Minibinder design against an ABM domain-containing protein

The target is an ABM domain-containing protein from Actinomycetes.

Target sequence: MAYVTLMEFGVDFDTHLKIGETVGDAPVAGLIVHAAGPSEHGVHSLDVWETKEDSTRFFTERMLPALRQLGIEGGPPVNFQEFDLPLVLRG

Starting binder sequence: MESAKEILQKAMEGEFSEKEVADGVSFMMKYFAENKSGYSAENTLQFIKDNKDDEELVKKALIFLAQSGFGDKEVWKEAKKILDEN

The predicted pose of the binder on its target:
Amino acid sequence: MAYVTLMEFGVDFDTHLKIGETVGDAPVAGLIVHAAGPSEHGVHSLDVWETKEDSTRFFTERMLPALRQLGIEGGPPVNFQEFDLPLVLRG
Amino acid sequence: MESAKEILQKAMEGEFSEKEVADGVSFMMKYFAENKSGYSAENTLQFIKDNKDDEELVKKALIFLAQSGFGDKEVWKEAKKILDEN
């Protein structure tokens, strides 16, 4: 059972890329797919995870510290949806 | 059923399971998105104050404080004060 998030954040795409640089290049445990791009309200992303716990661990241990280091007070996602999906195929 | 004081102590000591942590963190993320409020200690404390009679909601917010790094010494004192005002 994969855990999937669909999020939209109120930052522009260049800022999203800078956040990724700050998070760093260390492997992200349990991440299957990350896809992101510009949206009407900022950036939307799709993330597919092996477990919800893997997603939460990344958010709390790596994403939030990166946001704090950059001084980004972009607050919560503009939209946040989560799903448990039994089928993931990678082409 | 755990009392608010017991939940507070567990949050400060990091004694929740990974599932409880994931559920609490994701719940608070959804709450903040729906309420259009920023991630902050103040907004989390206000959530606790508004929901202090619902121990499951209090648990989720306390987990978020513990995991987000917003829970400094003064924030934990304020949370305890809010919960002790029952």
């Amino acid at each position: 059972m994969a855990y999937v998030t669909l999020m939209e954040f109120g930052v522009d795409f260049d800022t999203h890329l800078k956040i990724g640089e700050t998070v760093g290049d260390a492997p992200v445990a349990g991440l299957i797919v990350h896809a992101a791009g510009p949206s009407e309200h900022g950036v939307h992303s799709l993330d597919v995870w092996e477990t919800k716990e893997d997603s939460t661990r990344f958010f709390t241990e790596r994403m939030l510290p990166a946001l704090r280091q950059l001084g980004i007070e972009g607050g919560p996602p503009v939209n946040f949806q989560e799903f448990d999906l039994p089928l993931v195929l990678r082409g | 059923m755990e009392s608010a004081k017991e939940i507070l102590q567990k949050a400060m000591e990091g004694e929740f399971s990974e599932k409880e942590v994931a559920d609490g963190v994701s719940f608070m993320m959804k709450y903040f998105a729906e309420n259009k409020s920023g991630y902050s200690a103040e907004n989390t404390l206000q959530f606790i104050k508004d929901n202090k009679d619902d121990e499951e909601l209090v648990k989720k917010a306390l987990i978020f404080l513990a995991q987000s790094g917003f829970g400094d010494k003064e924030v934990w004192k304020e949370a305890k004060k809010i919960l002790d005002e029952n």

All structures and outcomes here reflect how a computational model sees the interface, and none comes from an experiment.

The first variant combines A33->Q and S37->N and is predicted to be deleterious. In the starting binder, A33 on helix 2 rests against target P77, while loop residue S37 only grazes target P76. The variant has no reliable modelled pose, so its new contacts are unknown. Glutamine may be too long and polar for a spot beside a proline ring, but the two mutations cannot be separated. The starting sequence remains the working design.

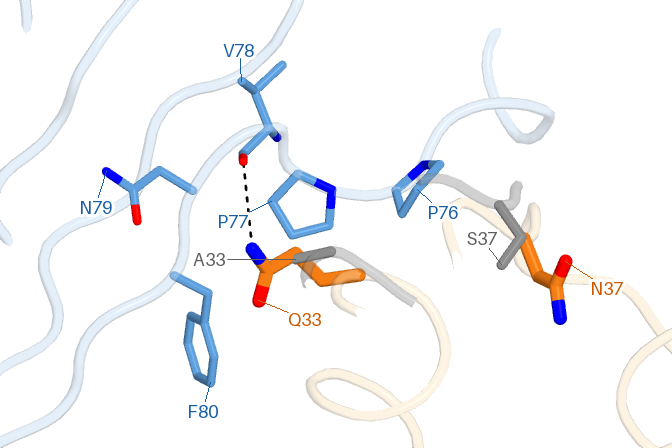
A33->Q and S37->N near target P76, P77 and F80, with old side chains in gray, new ones in orange and target residues in blue. These views use one predicted model apiece and draw its polar contacts as dashes; only those that persist from model to model count as bonds in the text.

With D23->Y and Y39->H, predicted binding is reduced. Binder D23, on helix 2, forms a salt bridge with target K52, and loop residue Y39 lies against target F59, L64 and P77. Tyrosine at 23 gives up the charge, and histidine at 39 offers a smaller, more polar ring to a hydrophobic patch. Either could explain the result, and the variant cannot be placed with confidence. Neither mutation is kept.

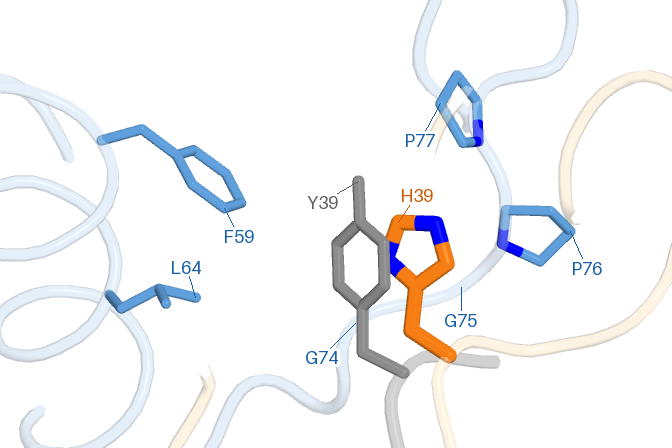
Y39->H with target F59, L64 and P77.

V21->K, on helix 2, is predicted to be strongly beneficial. The valine makes only marginal contact with target T56, and the lysine has no consistent partner on the target. The gains appear elsewhere: binder Y39 now reaches target L67, and binder F64 on helix 4 meets target F59. One possible reading is that a flexible, charged residue suits this peripheral position and lets the binder settle more closely onto the hydrophobic patch, though the lysine's own contacts do not explain the effect. This variant becomes the working design.

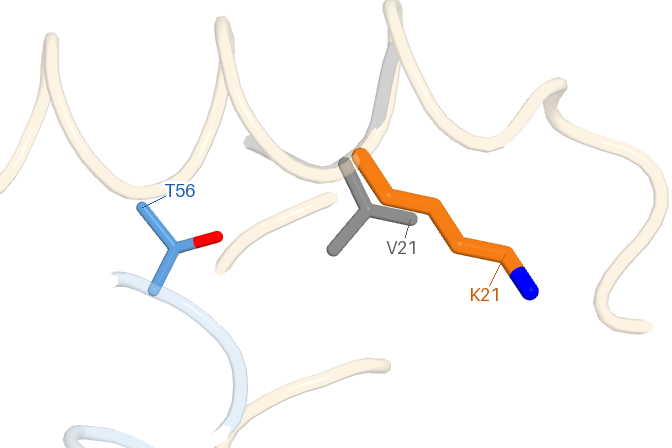
V21->K beside target T56.

Together, D23->E, S26->V and A33->V on helix 2 are expected to hurt substantially. Glutamate keeps the charge at binder position 23 but loses the salt bridge to target K52. V26 leans on target K52 and F80 but cannot make the serine's hydrogen bond to K52. In the working design A33 touches target P77, N79 and F80, whereas V33 holds only P77. The recently gained contacts of binder Y39 and F64 also disappear. Losing both polar links to K52 is a plausible cause, although the change at 33 may contribute. The variant is dropped.

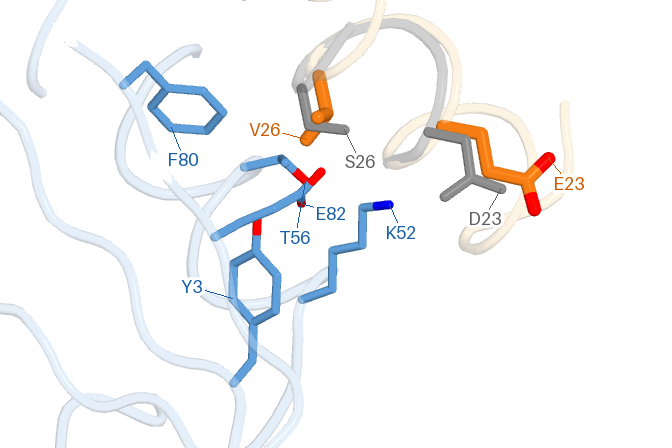
S26->V and D23->E with target K52, F80 and their neighbors.

Predicted binding is sharply reduced by V25->I with F64->Y. On binder helix 2, V25 sits against target T56 and T60, and the larger isoleucine adds F59. On helix 4, binder F64 loses its firm contact with target F59 on becoming tyrosine, which only brushes F59 and L64. Binder Y39 also loses target L67. An extra methyl group and a hydroxyl may crowd the area around F59, so a new contact at one position need not improve the overall fit. The working design is unchanged.

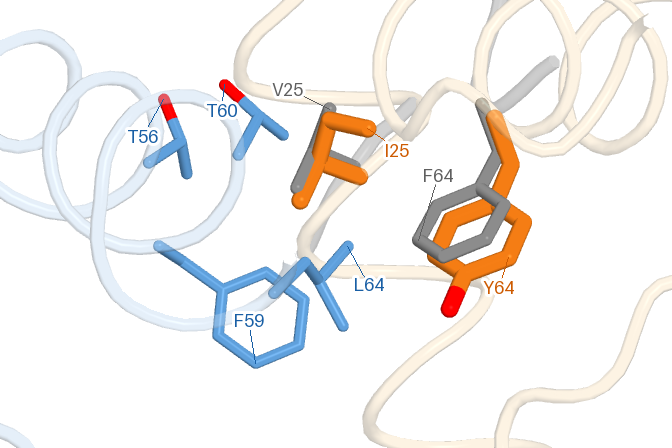
V25->I and F64->Y with target T56, F59, T60 and L64.

The combination of A22->G, S68->L and F70->V is predicted to be strongly deleterious. Binder A22 on helix 2 fits against target K52, E53 and T56, and glycine retains only faint contact with K52 and T56. On helix 4, L68 makes a backbone hydrogen bond to target R68, which the serine only skims in the working design. In the following loop, binder F70 lies against R68, while valine has no stable contact. Binder A33 also loses target F80, and Y39 loses target L67. The lost packing, perhaps along with glycine's tendency to loosen a helix, seems to outweigh the hydrogen bond. None of these is carried forward.

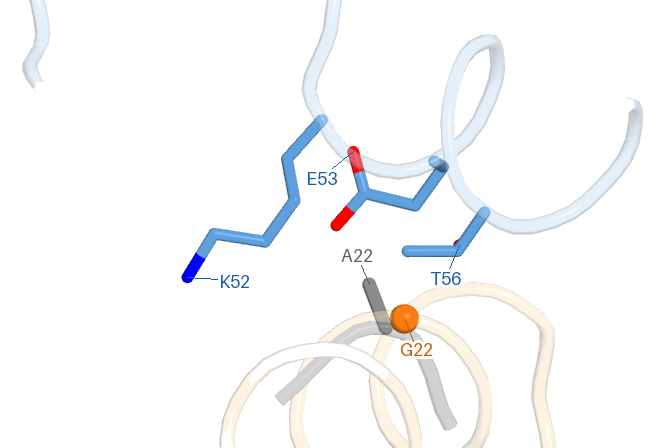
A22->G with target K52, E53 and T56.

A variant carrying A33->V, Y39->K and Q67->Y is expected to hurt. Binder Y39 now spans target F9, F59, L64, L67 and P77 and makes a backbone hydrogen bond with E73, whereas lysine keeps only a hydrogen bond to the E73 backbone. V33 shifts to target V78 and N79, leaving P77 and F80. Binder position 67, on helix 4, touches target T60 as either residue. Elsewhere, binder E18 gains target E53 and binder K21 gains target T56 and a hydrogen bond to T60, but binder M29, F64 and F70 lose target M7, F59 and R68, respectively. These largely polar gains probably cannot replace the hydrophobic contacts, and the variant is set aside.

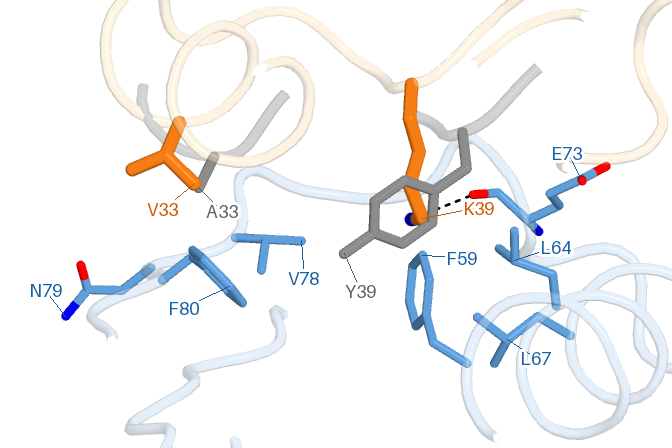
Y39->K and A33->V with target F59, L64, L67, E73, V78, N79 and F80.

M29->Q with S37->V is predicted to be beneficial. Binder M29 on helix 2 contacts target M7, F59 and F80, and glutamine keeps the aromatic partners while giving up M7. Binder loop position 37 grazes target P77 both before and after. The contacts offer no clear reason for the gain, and neither mutation can be credited alone, but the M7 contact appears dispensable. Both enter the working design.

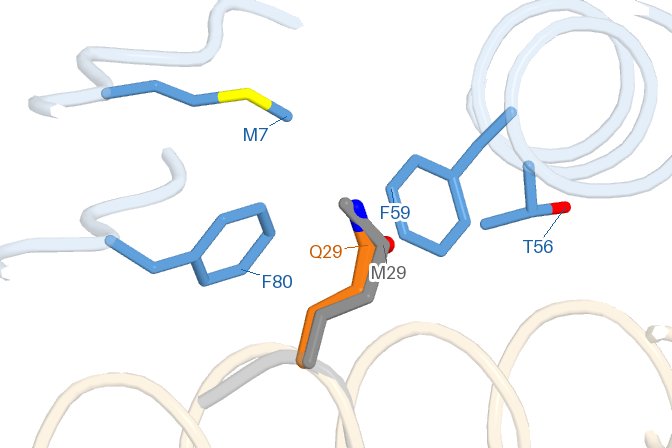
M29->Q with target M7, T56, F59 and F80.

E78->K, on binder helix 5, is predicted to be neutral. Neither side chain makes a lasting contact with the target, which probably explains why reversing the charge matters so little. The working design keeps E78.

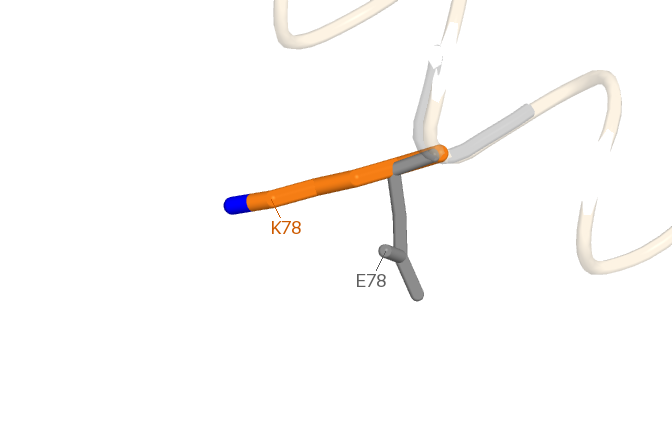
E78->K, with no target residue near enough to be shown.

For the loop mutations Y39->R and G69->P, predicted binding is greatly reduced. Arginine puts a charge where binder Y39 covers the hydrophobic patch around target F59. Binder G69 has only slight contact with target R68, but proline would restrict the backbone just after helix 4. No dependable pose emerges, so both explanations remain tentative. The pair is discarded.

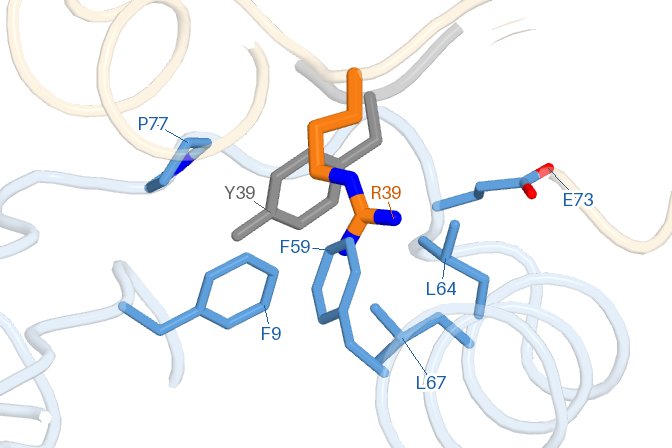
Y39->R laid onto the working design's pose, with target F9, F59, L64, L67, E73 and P77.

Pairing A33->L with Y39->R is also expected to hurt badly. The tyrosine's broad contact is again at stake, and leucine adds bulk where binder A33 fits against target P77, N79 and F80. This variant also lacks a trustworthy pose. The arginine shared with the previous variant is a likely cause, although it is never tested alone. The working design stays the same.

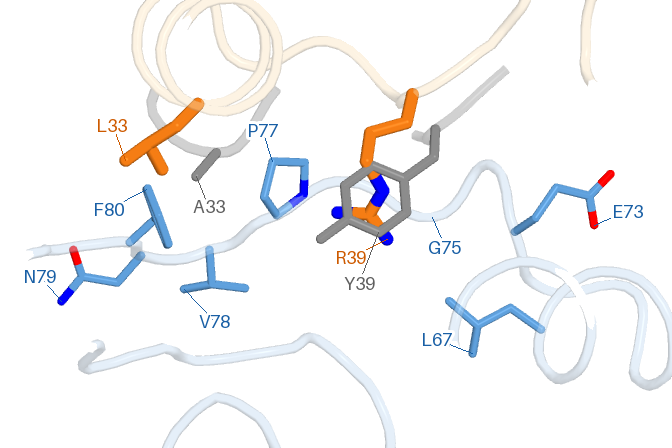
Y39->R and A33->L with target L67, E73, P77, N79 and F80.

With K30->R, on helix 2, predicted binding is unchanged. Binder K30 forms a salt bridge with target E82, and arginine preserves it while also lying against target F80. Either long, positive side chain seems to serve, and the added contact brings no evident benefit. K30 stays.

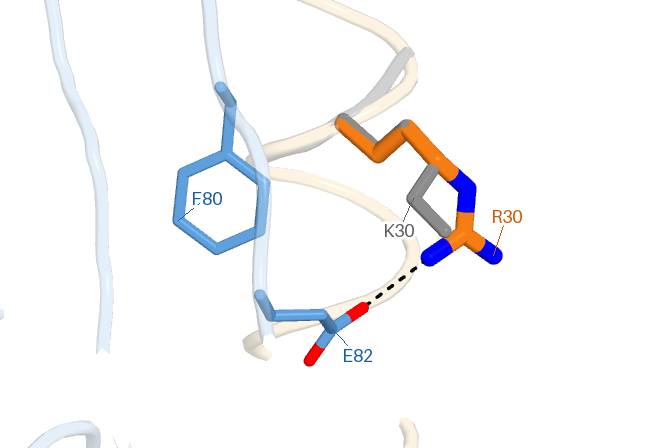
K30->R with target F80 and E82.

S26->D, A33->S and F70->H together are predicted to be highly deleterious. In the working design, binder S26 hydrogen bonds to target K52, A33 sits against target P77, N79 and F80, and F70 contacts target R68 and E73. Aspartate might seem a natural partner for K52, but it also brings negative charge near target E82, and the other mutations make packing residues more polar. With the pose uncertain, the cause cannot be assigned, and the variant is not kept.

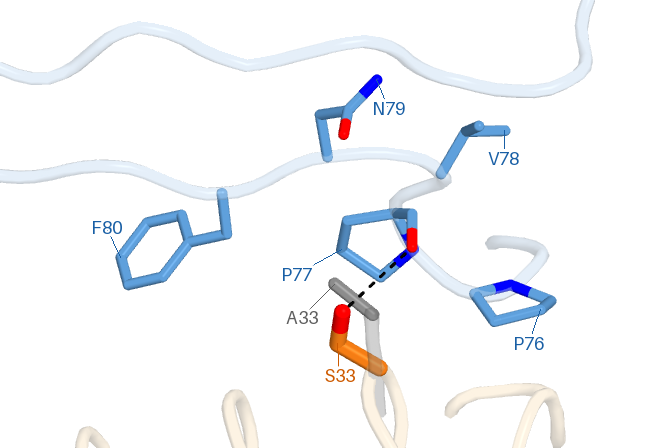
A33->S with target P76, P77, V78, N79 and F80.

The set K36->G, E55->P and Q67->A is expected to help. Binder loop residue K36 rests on target V78, while glycine only lightly touches P76 and P77. Position 55, on binder helix 4, has no steady contact either way, and A67 keeps just a trace of the glutamine's contact with target T60. On helix 2, binder V25 gains target F59 and S26 gains target F80, although A22 loses target T56. Trimming long side chains at the edges may let this helix seat better on the target's aromatic residues, and proline might stiffen the start of helix 4. Their separate effects are unknown, and all three join the working design.

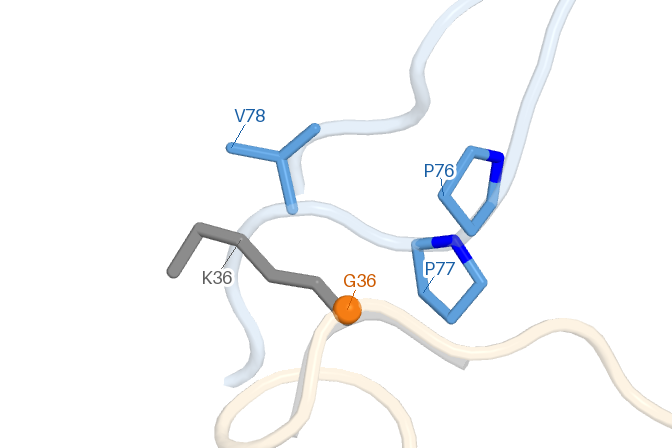
K36->G with target P76, P77 and V78.

K30->R combined with D53->K is predicted to be neutral. Binder K30 now touches target F80 as well as pairing with E82, and arginine retains only the salt bridge. Binder loop position 53 has no regular target contact as either residue. This again suggests that the charge at 30 matters more than its contact with F80. Neither mutation is adopted.

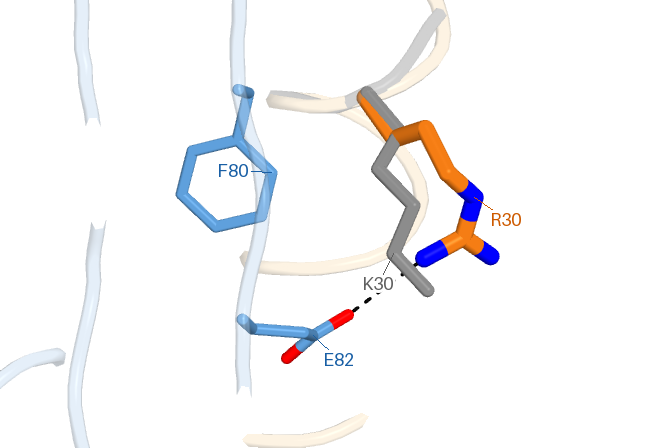
K30->R beside target F80 and E82.

Predicted binding is about the same with I7->Y and F70->L. Position 7, on binder helix 1, makes no persistent target contact before or after. Leucine at 70 takes over the phenylalanine's contact with target R68, and binder F64 picks up target L64. An aromatic ring at 70 therefore seems unnecessary. The working design is retained.

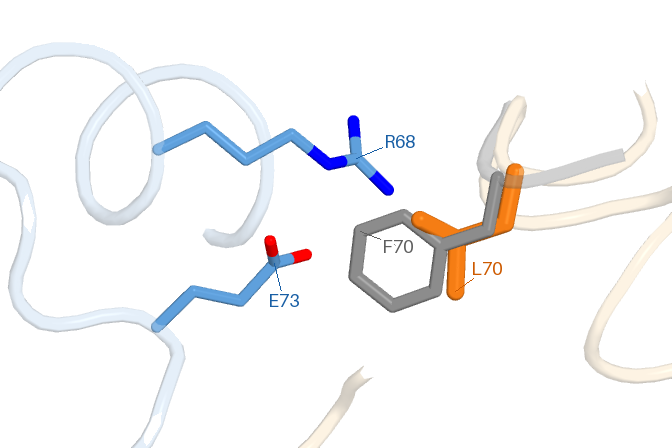
F70->L with target R68 and E73.

On its own, F70->L is likewise predicted to be neutral. Here the leucine only skims target R68 and E73, where phenylalanine rests firmly on R68, and binder F64 again gains target L64. The two changes may offset each other, and the result suggests that I7->Y did little in the previous variant. F70 stays.

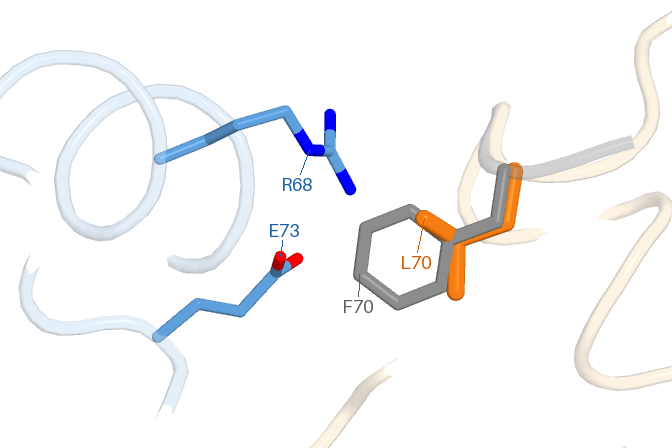
F70->L alone, beside target R68 and E73.

K30->D is expected to hurt severely. The binder loses its salt bridge to target E82, and the short aspartate hardly reaches target F80. It also puts a negative charge near E82, which probably repels it. Together with the tolerance for arginine, this points to a need for a long, positive side chain at 30. The mutation is rejected.

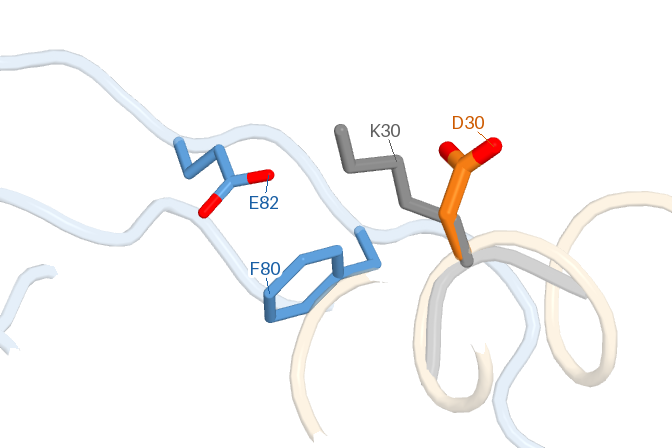
K30->D with target F80 and E82.

The best design carries V21->K, M29->Q, K36->G, S37->V, E55->P and Q67->A. Its modelled interface is confident, and its predicted binding is greatly improved over the start.

Final binder sequence: MESAKEILQKAMEGEFSEKEKADGVSFMQKYFAENGVGYSAENTLQFIKDNKDDPELVKKALIFLAASGFGDKEVWKEAKKILDEN

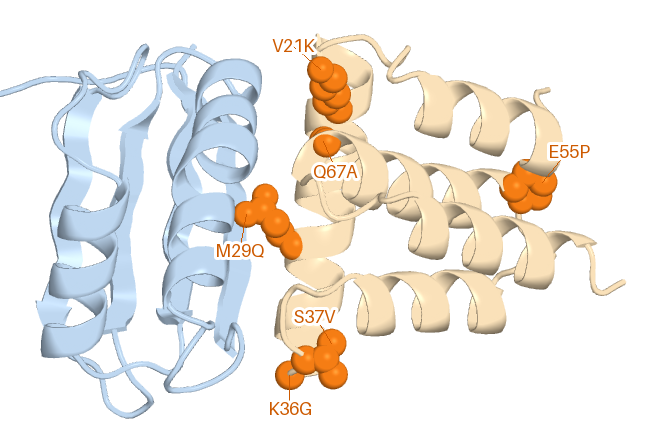
The whole final complex, with the target in pale blue, the binder in pale orange and the side chains that differ from the start as orange spheres.

Against this target, the predictions favor a binder that covers the hydrophobic surface around target F59 and F80 and matches the charges beside it. Binder Y39 spans target F9, F59, L64, L67 and P77, and binder V25, Q29 and F64 converge on F59. Small residues appear to suit the close approaches of helix 2, with A22 against target K52 and E53 and A33 against target P77, N79 and F80. Binder D23 and S26 hold target K52, and lysine or arginine at 30 pairs with target E82. Binder E18 also pairs with target R57, though it is never varied. At the edges, the predictions favor lysine over valine at 21 and accept phenylalanine or leucine at 70, beside target R68.

The clearest thing to avoid is a negative charge at binder position 30. The predictions also disfavor variants that put histidine or a positive residue at 39, replace A22 or A33, break the polar links to target K52, or add bulk at 25 and 64. Those mutations are all tested in combinations, so their individual costs are less certain.